Substitutions in a minibinder against a nitroreductase domain

An exposed arginine stands on one of the helices that form the binding site, among leucines, alanines and acidic side chains. The target is a nitroreductase domain-containing protein from Actinomycetes, and the binder is an 85-residue minibinder. All structures and binding effects here are computed, not measured at the bench.

Target sequence: MDDPLRTLAAIRATRVFAERPVPRRLVADLVDAARWTGSARNRQPWRFVSVTDPDLRRALARLGQYALPLATAPVALVLLSDSEAGHDTEFDLGRVCQTLVVAAHFAGLGSCPVSLYPEINAVEAAALTGHGHPWRAHHALALGWPGQRPRGRSAIPTGRKDLSDLFTER

Starting binder sequence: NKTVKFIRETIPRLFVILSNRNDEFAKRIAKKLIRITLDLQDGKDPKEIMKELLEVIEELKKELPDEKDILEEMEKELKKELKKV

The two are predicted to dock like this:
Amino acid sequence: MDDPLRTLAAIRATRVFAERPVPRRLVADLVDAARWTGSARNRQPWRFVSVTDPDLRRALARLGQYALPLATAPVALVLLSDSEAGHDTEFDLGRVCQTLVVAAHFAGLGSCPVSLYPEINAVEAAALTGHGHPWRAHHALALGWPGQRPRGRSAIPTGRKDLSDLFTER
Amino acid sequence: NKTVKFIRETIPRLFVILSNRNDEFAKRIAKKLIRITLDLQDGKDPKEIMKELLEVIEELKKELPDEKDILEEMEKELKKELKKV
């Protein structure tokens, strides 16, 4: 590995997936690595539900405007957050989600984070996985082997702002 | 939209009631509830959805005696809502 920073910078969401199934053990291994992510006061305010059932994935995909990848990927990994764990909770969820994204990449998998919203949808998504209050599913991760990329434009802007716009020293 | 909102609030409660079992009964009921959720999302008549939920609740009452009180409460709420439609 000659430049790990370039590797991290090159990771992109995958939105087209092969039909090849993902081994259940592989998903468990990703979560086993990611659960070591640090969290405020070590609260570990997360739970993970791996969903492969096509009907359940379709129901989840309707709970966010851009959540279609959950239905088309072979795995939807639902990221539950504890709404009672304090103000750092969703920051901690972002940390563990990005760890899963990087772990998936090293395993040769594509992934796509999606948002489930508004709040009623996040509550419903958690319940679909068997989790009531205090759990919310504000996000999920579509997982699968990368498929053949279709030609065309994304509705989501690409590129990144210049470093000089984002970074200041004092 | 009021009836659809009521159903959307009811179905998740049934999933949570099932969440502590992982046997073939719970898997079968979970599959029924997922199908009902998809049918609602696809615009199936809410009156028919509520009738299906009442059937599910009757099965749940037989298999989950510890949940009988909450299930009977949900059944009453569903029957009341069904009369409005």

The binder's first helix lies along target N121 to G130, and its second along target D55 to R62. The starting design is the current lead until a variant improves on it.

If P12A and I34K are made, the binder is predicted to bind far worse. Binder P12 rests on target A127 and I34 on target D55 and L56, but the variant cannot be placed reliably. A charge beside L56 may be costly, though the two substitutions are not separated.

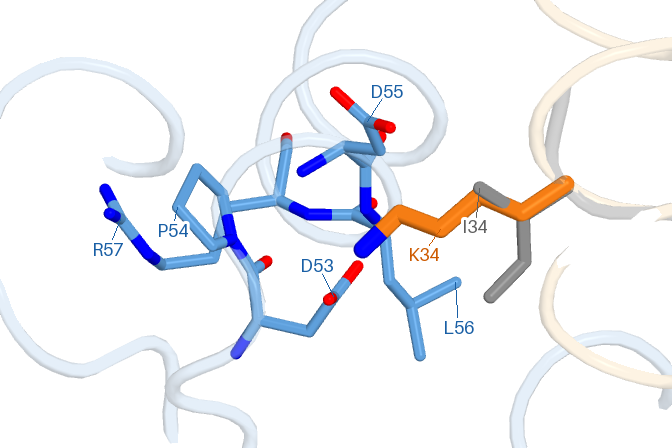
I34K laid onto the earlier pose near target D55 and L56, with the old side chain gray, the new one orange and target residues blue. These views use one predicted model apiece and draw its polar contacts as dashes; some don't hold up in repeat predictions, and the text doesn't count them.

The expected effect of R8H with L38N is to reduce binding sharply. Binder R8 hydrogen-bonds to target N121 and forms a salt bridge with E124, while binder L38 lies against target D55, R58 and A59. No dependable pose emerges. Histidine probably lacks the reach and charge, and asparagine the nonpolar surface.

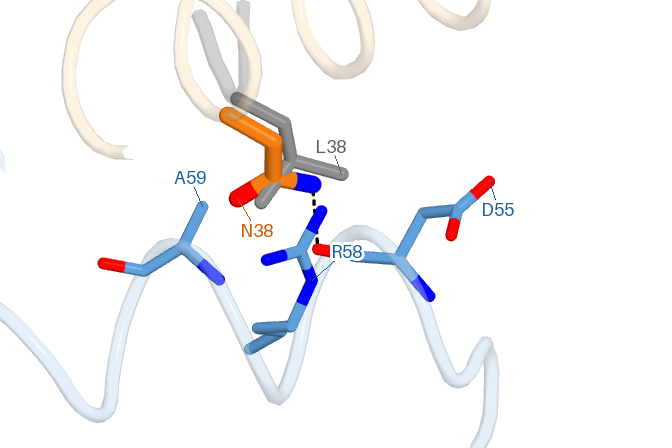
L38N beside target D55, R58 and A59.

The R8K variant is modelled to engage the target far less strongly than the current lead, and its placement is uncertain. Lysine keeps the charge, which suggests that arginine's longer reach and branched tip matter for holding target N121 and E124 together.

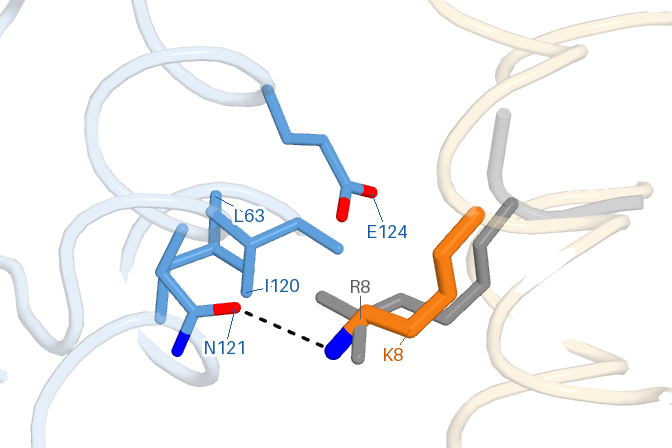
R8K near target N121 and E124.

For R8L with F15W, predicted binding is much lower. Leucine cannot make arginine's polar bonds, and tryptophan may crowd target L128, where binder F15 sits. Without a trustworthy pose, both explanations are tentative.

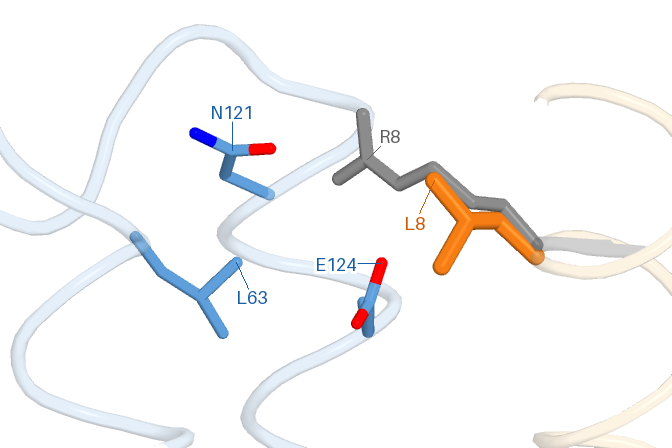
R8L laid onto the earlier pose, near target L63, N121 and E124.

With F15L and D39A, the binder is expected to bind better. L15 touches target A127 as well as L128, binder V16 gains target G132, and binder R35 no longer sits close to the like charge of target R58. Position 39 has no lasting contact before or after. Leucine may let the helix settle more snugly, but D39A could contribute. Both are carried forward.

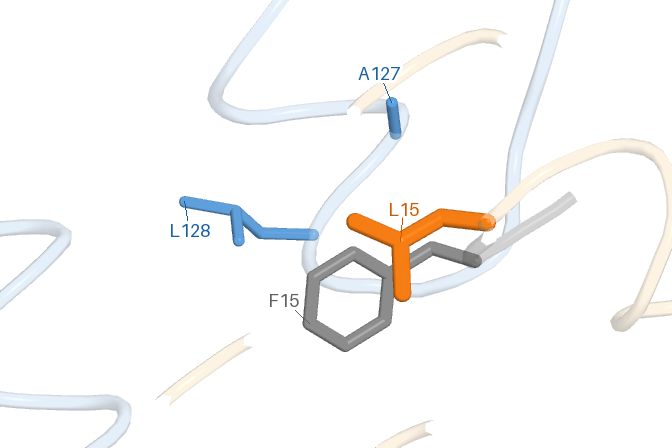
F15L against target A127 and L128.

What L38M with Q41M does to computed binding is reduce it greatly. M38 keeps target A59 but loses D55 and R58. M41 touches target R62 and L63, giving up hydrogen bonds to the A59 backbone and to R62. The flexible methionines may seat the second helix less firmly.

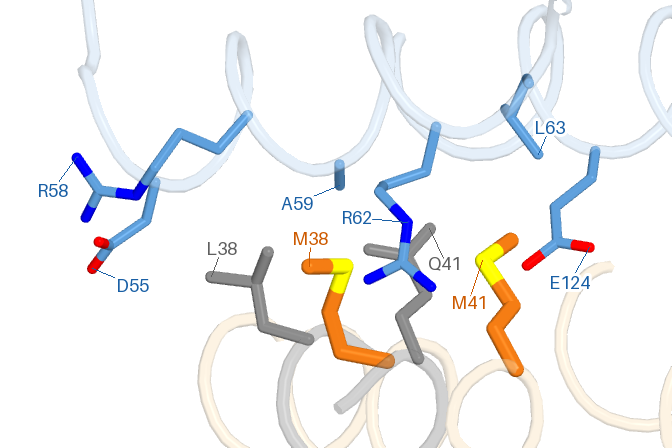
L38M and Q41M near target D55, A59, R62 and L63.

The Q41F variant is predicted to engage the target more strongly than the current lead. The hydrogen bond to target A59 goes, but the backbone hydrogen bond to R62 stays, and the ring covers both R62 and L63. The added nonpolar contact apparently outweighs the lost bond. Q41F is kept.

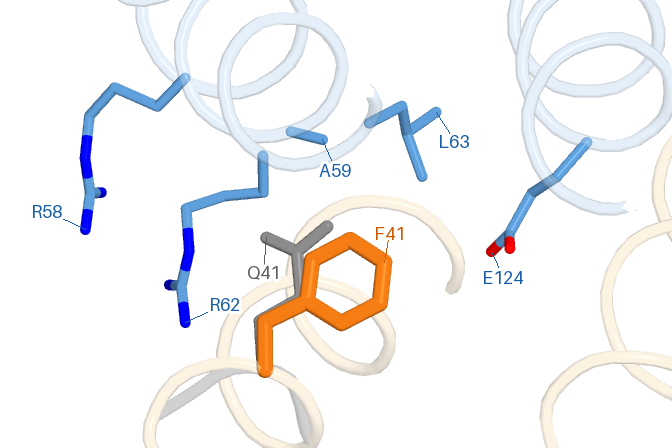
Q41F beside target A59, R62 and L63.

For P12K with I34M, modelled binding is far lower. In the current lead, P12 meets target E124 and A127, and I34 meets target D55 and L56. The variant finds no convincing arrangement, perhaps because one or both longer side chains fit poorly.

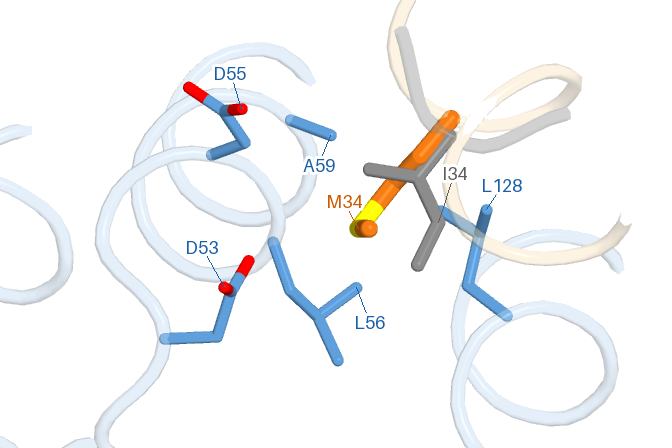
I34M near target D55, L56 and L128.

If L38F and F41Y are made, the binder is expected to bind far worse. No reliable complex shows what becomes of their contacts along target D55 to L63. A ring may be too bulky against target A59, or the added hydroxyl unwelcome near L63.

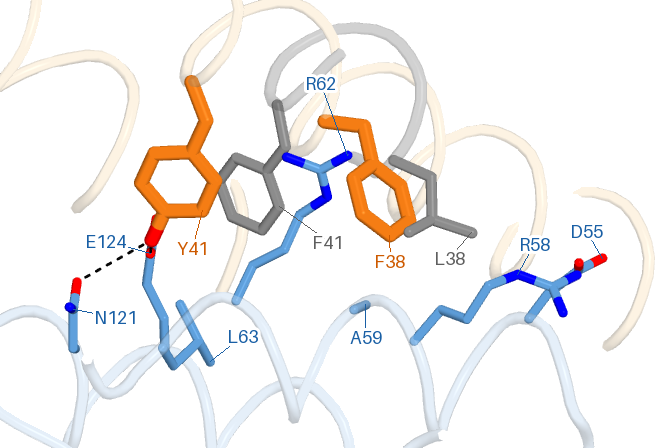
L38F and F41Y along target D55, A59, R62 and L63.

The predicted effect of R8Y is to reduce binding. Tyrosine still hydrogen-bonds to target N121 and touches L63, I120 and E124, while binder E9 gains target I120. The salt bridge to E124 is gone, and the wider contact seems not to repay it.

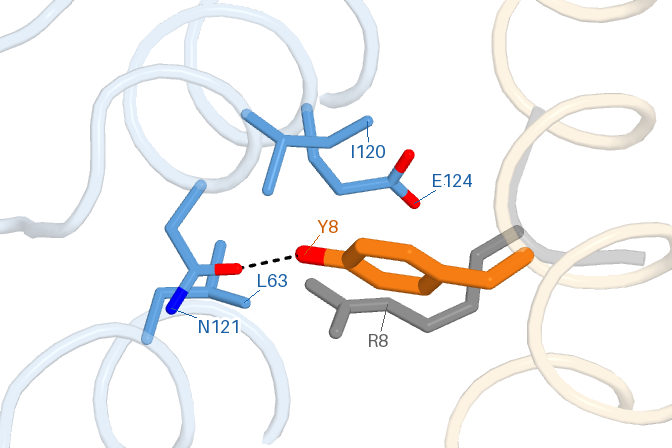
R8Y among target L63, I120, N121 and E124.

The variant with E9Q and P12S is computed to engage the target more strongly than the current lead. Position 9 makes no steady contact either way, and S12 only grazes target E124 and A127, where proline rested. Binder K5 now reaches target I120, and R8 lies against target E124. Removing proline may relax the helix, and removing a negative charge may ease its approach to E124. Both substitutions join the current lead.

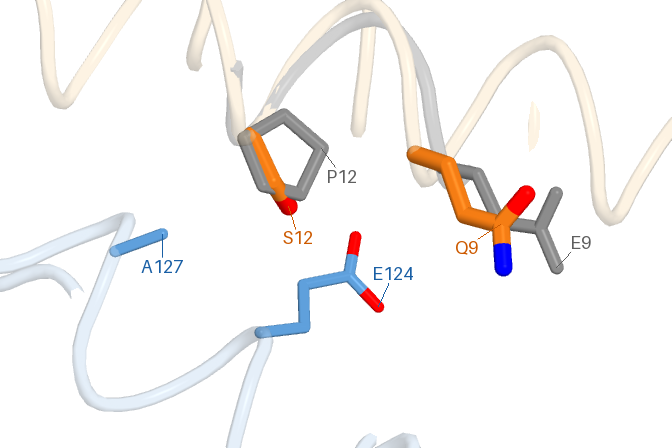
E9Q and P12S with target E124 and A127.

For R35K, predicted binding is about steady. The salt bridge to target D55 becomes a simple contact, so that bridge seems dispensable, at least while the positive charge remains. The current lead keeps R35.

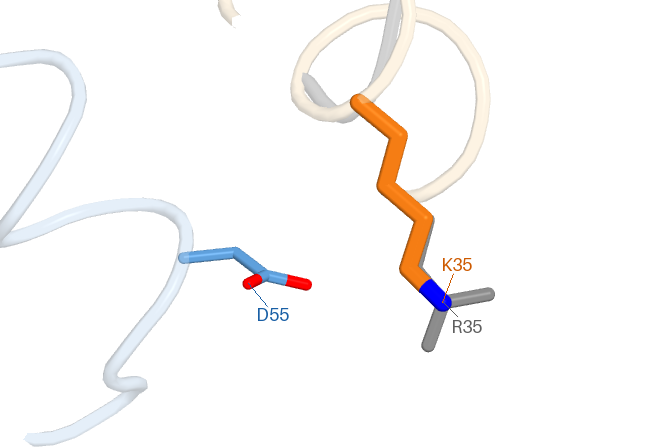
R35K beside target D55.

With L15F and S19E, the binder is predicted to bind much worse. F15 touches target A127 and L128 as leucine does. E19 stays against target G130 but loses serine's hydrogen bond to its backbone. A larger, charged residue may suit this loop poorly, and the restored ring may add to the cost.

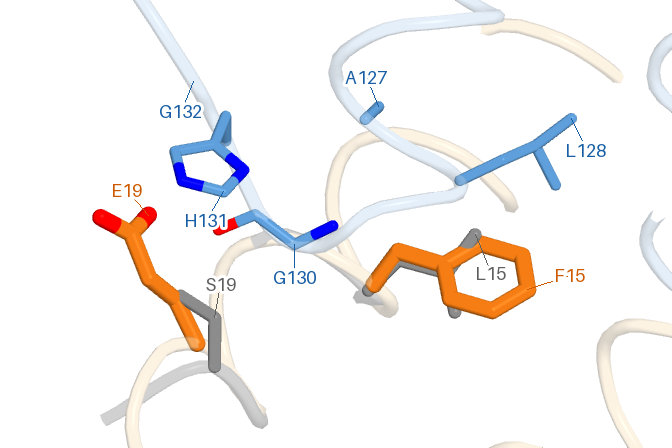
L15F and S19E near target A127, L128 and G130.

S12V with L15M does essentially nothing to modelled binding. V12 makes fuller contact with target E124 and A127, and M15 retains target A127 and L128. Binder V16 loses target A127, and S19 its hydrogen bond to target G130. Gains and losses may cancel, and neither substitution is kept.

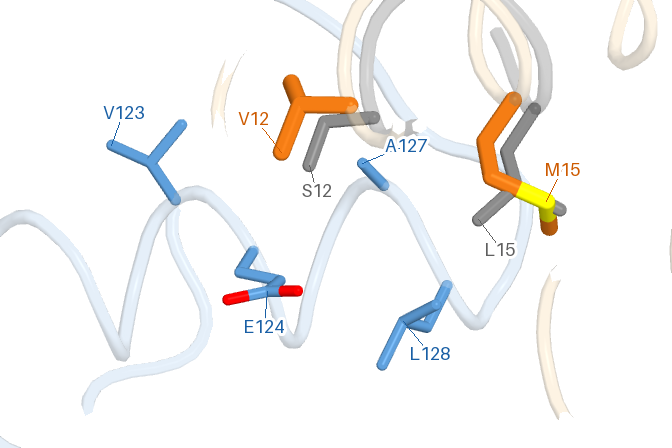
S12V and L15M against target E124, A127 and L128.

The variant with K5R and R8L is expected to engage the target far less strongly than the current lead. R5 preserves the contact with target I120, but L8 loses the bonds to target N121 and E124 and merely brushes the latter. That loss is the likelier cause, despite a new hydrogen bond from binder S12 to E124.

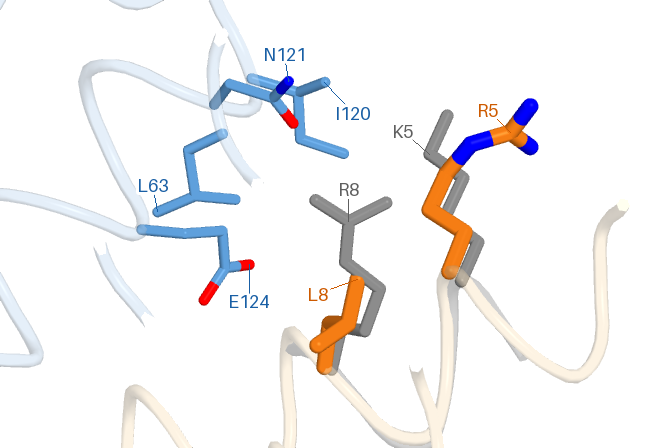
K5R and R8L near target I120, N121 and E124.

For R8W, computed binding is far lower. Tryptophan spreads over target L63, N121 and E124 without either of arginine's polar bonds. Binder S12 gains a hydrogen bond to target E124 and F41 reaches target A59, yet these additions appear to be no substitute.

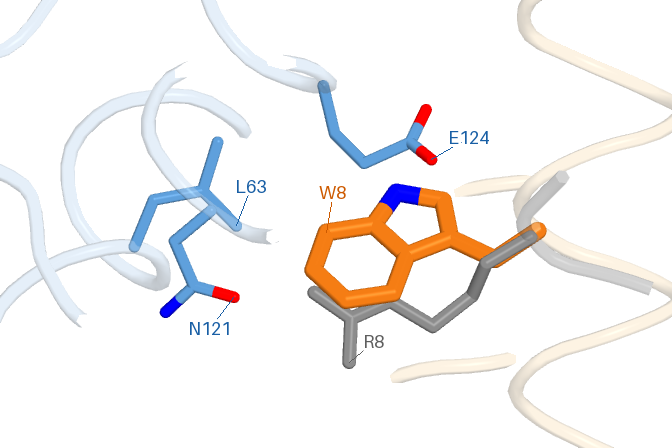
R8W among target L63, N121 and E124.

If R35H and D42T are made, the binder is predicted to bind far worse. H35 touches and hydrogen-bonds to target D55, while T42 scarcely reaches target R62, so both salt bridges disappear. Since R35K loses the first at little cost, D42T is the stronger suspect, though histidine also gives up most of the positive charge.

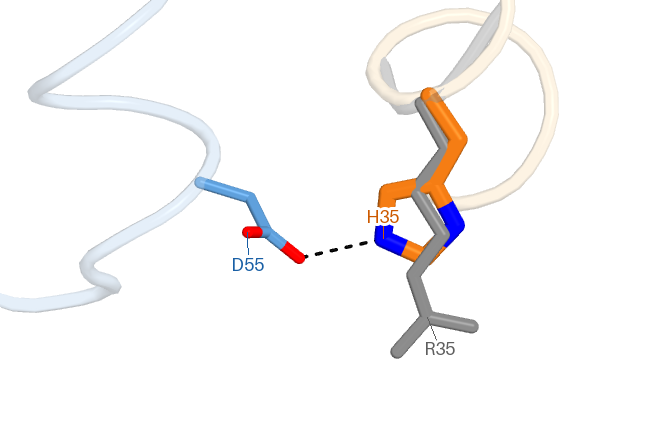
R35H beside target D55.

S19G does essentially nothing to expected binding. Glycine loses the hydrogen bond to the target G130 backbone and most of the contact, suggesting that neither contributes much. Any harm from S19E therefore more likely comes from size or charge. S19 stays.

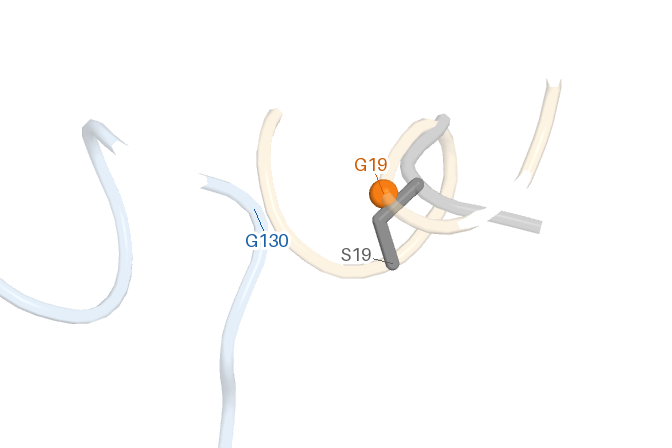
S19G beside target G130.

The best design overall carries E9Q, P12S, F15L, D39A and Q41F. It is predicted to bind far better than the start, with a confidently modelled interface.

Final binder sequence: NKTVKFIRQTISRLLVILSNRNDEFAKRIAKKLIRITLALFDGKDPKEIMKELLEVIEELKKELPDEKDILEEMEKELKKELKKV

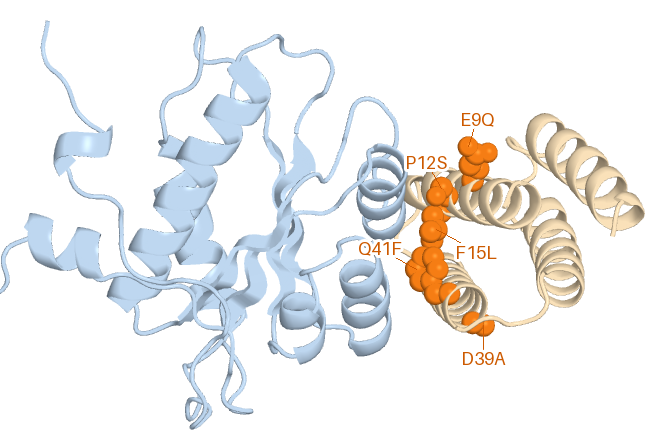
The final complex, with the target pale blue, the binder pale orange and side chains that differ from the start as orange spheres.

On the binder's first helix, the predictions most clearly favor arginine at position 8, bonded to target N121 and E124. Lysine, tyrosine and tryptophan each fall short there. They also favor an aliphatic residue at 15 against target A127 and L128, and a small one at 19 beside the G130 loop, with K5 and V16 adding nearby contacts. Serine at 12 is favored together with glutamine at 9, as leucine at 15 is with alanine at 39.

On the second helix, the predictions favor phenylalanine at 41 over target R62 and L63, and accept arginine or lysine at 35 facing target D55. They also support keeping I34 and L38 against target D55 to A59, and D42 paired with target R62. Replacing those three, or putting a long charged side chain at 12 or 19, looks best avoided, although that evidence comes only from paired substitutions.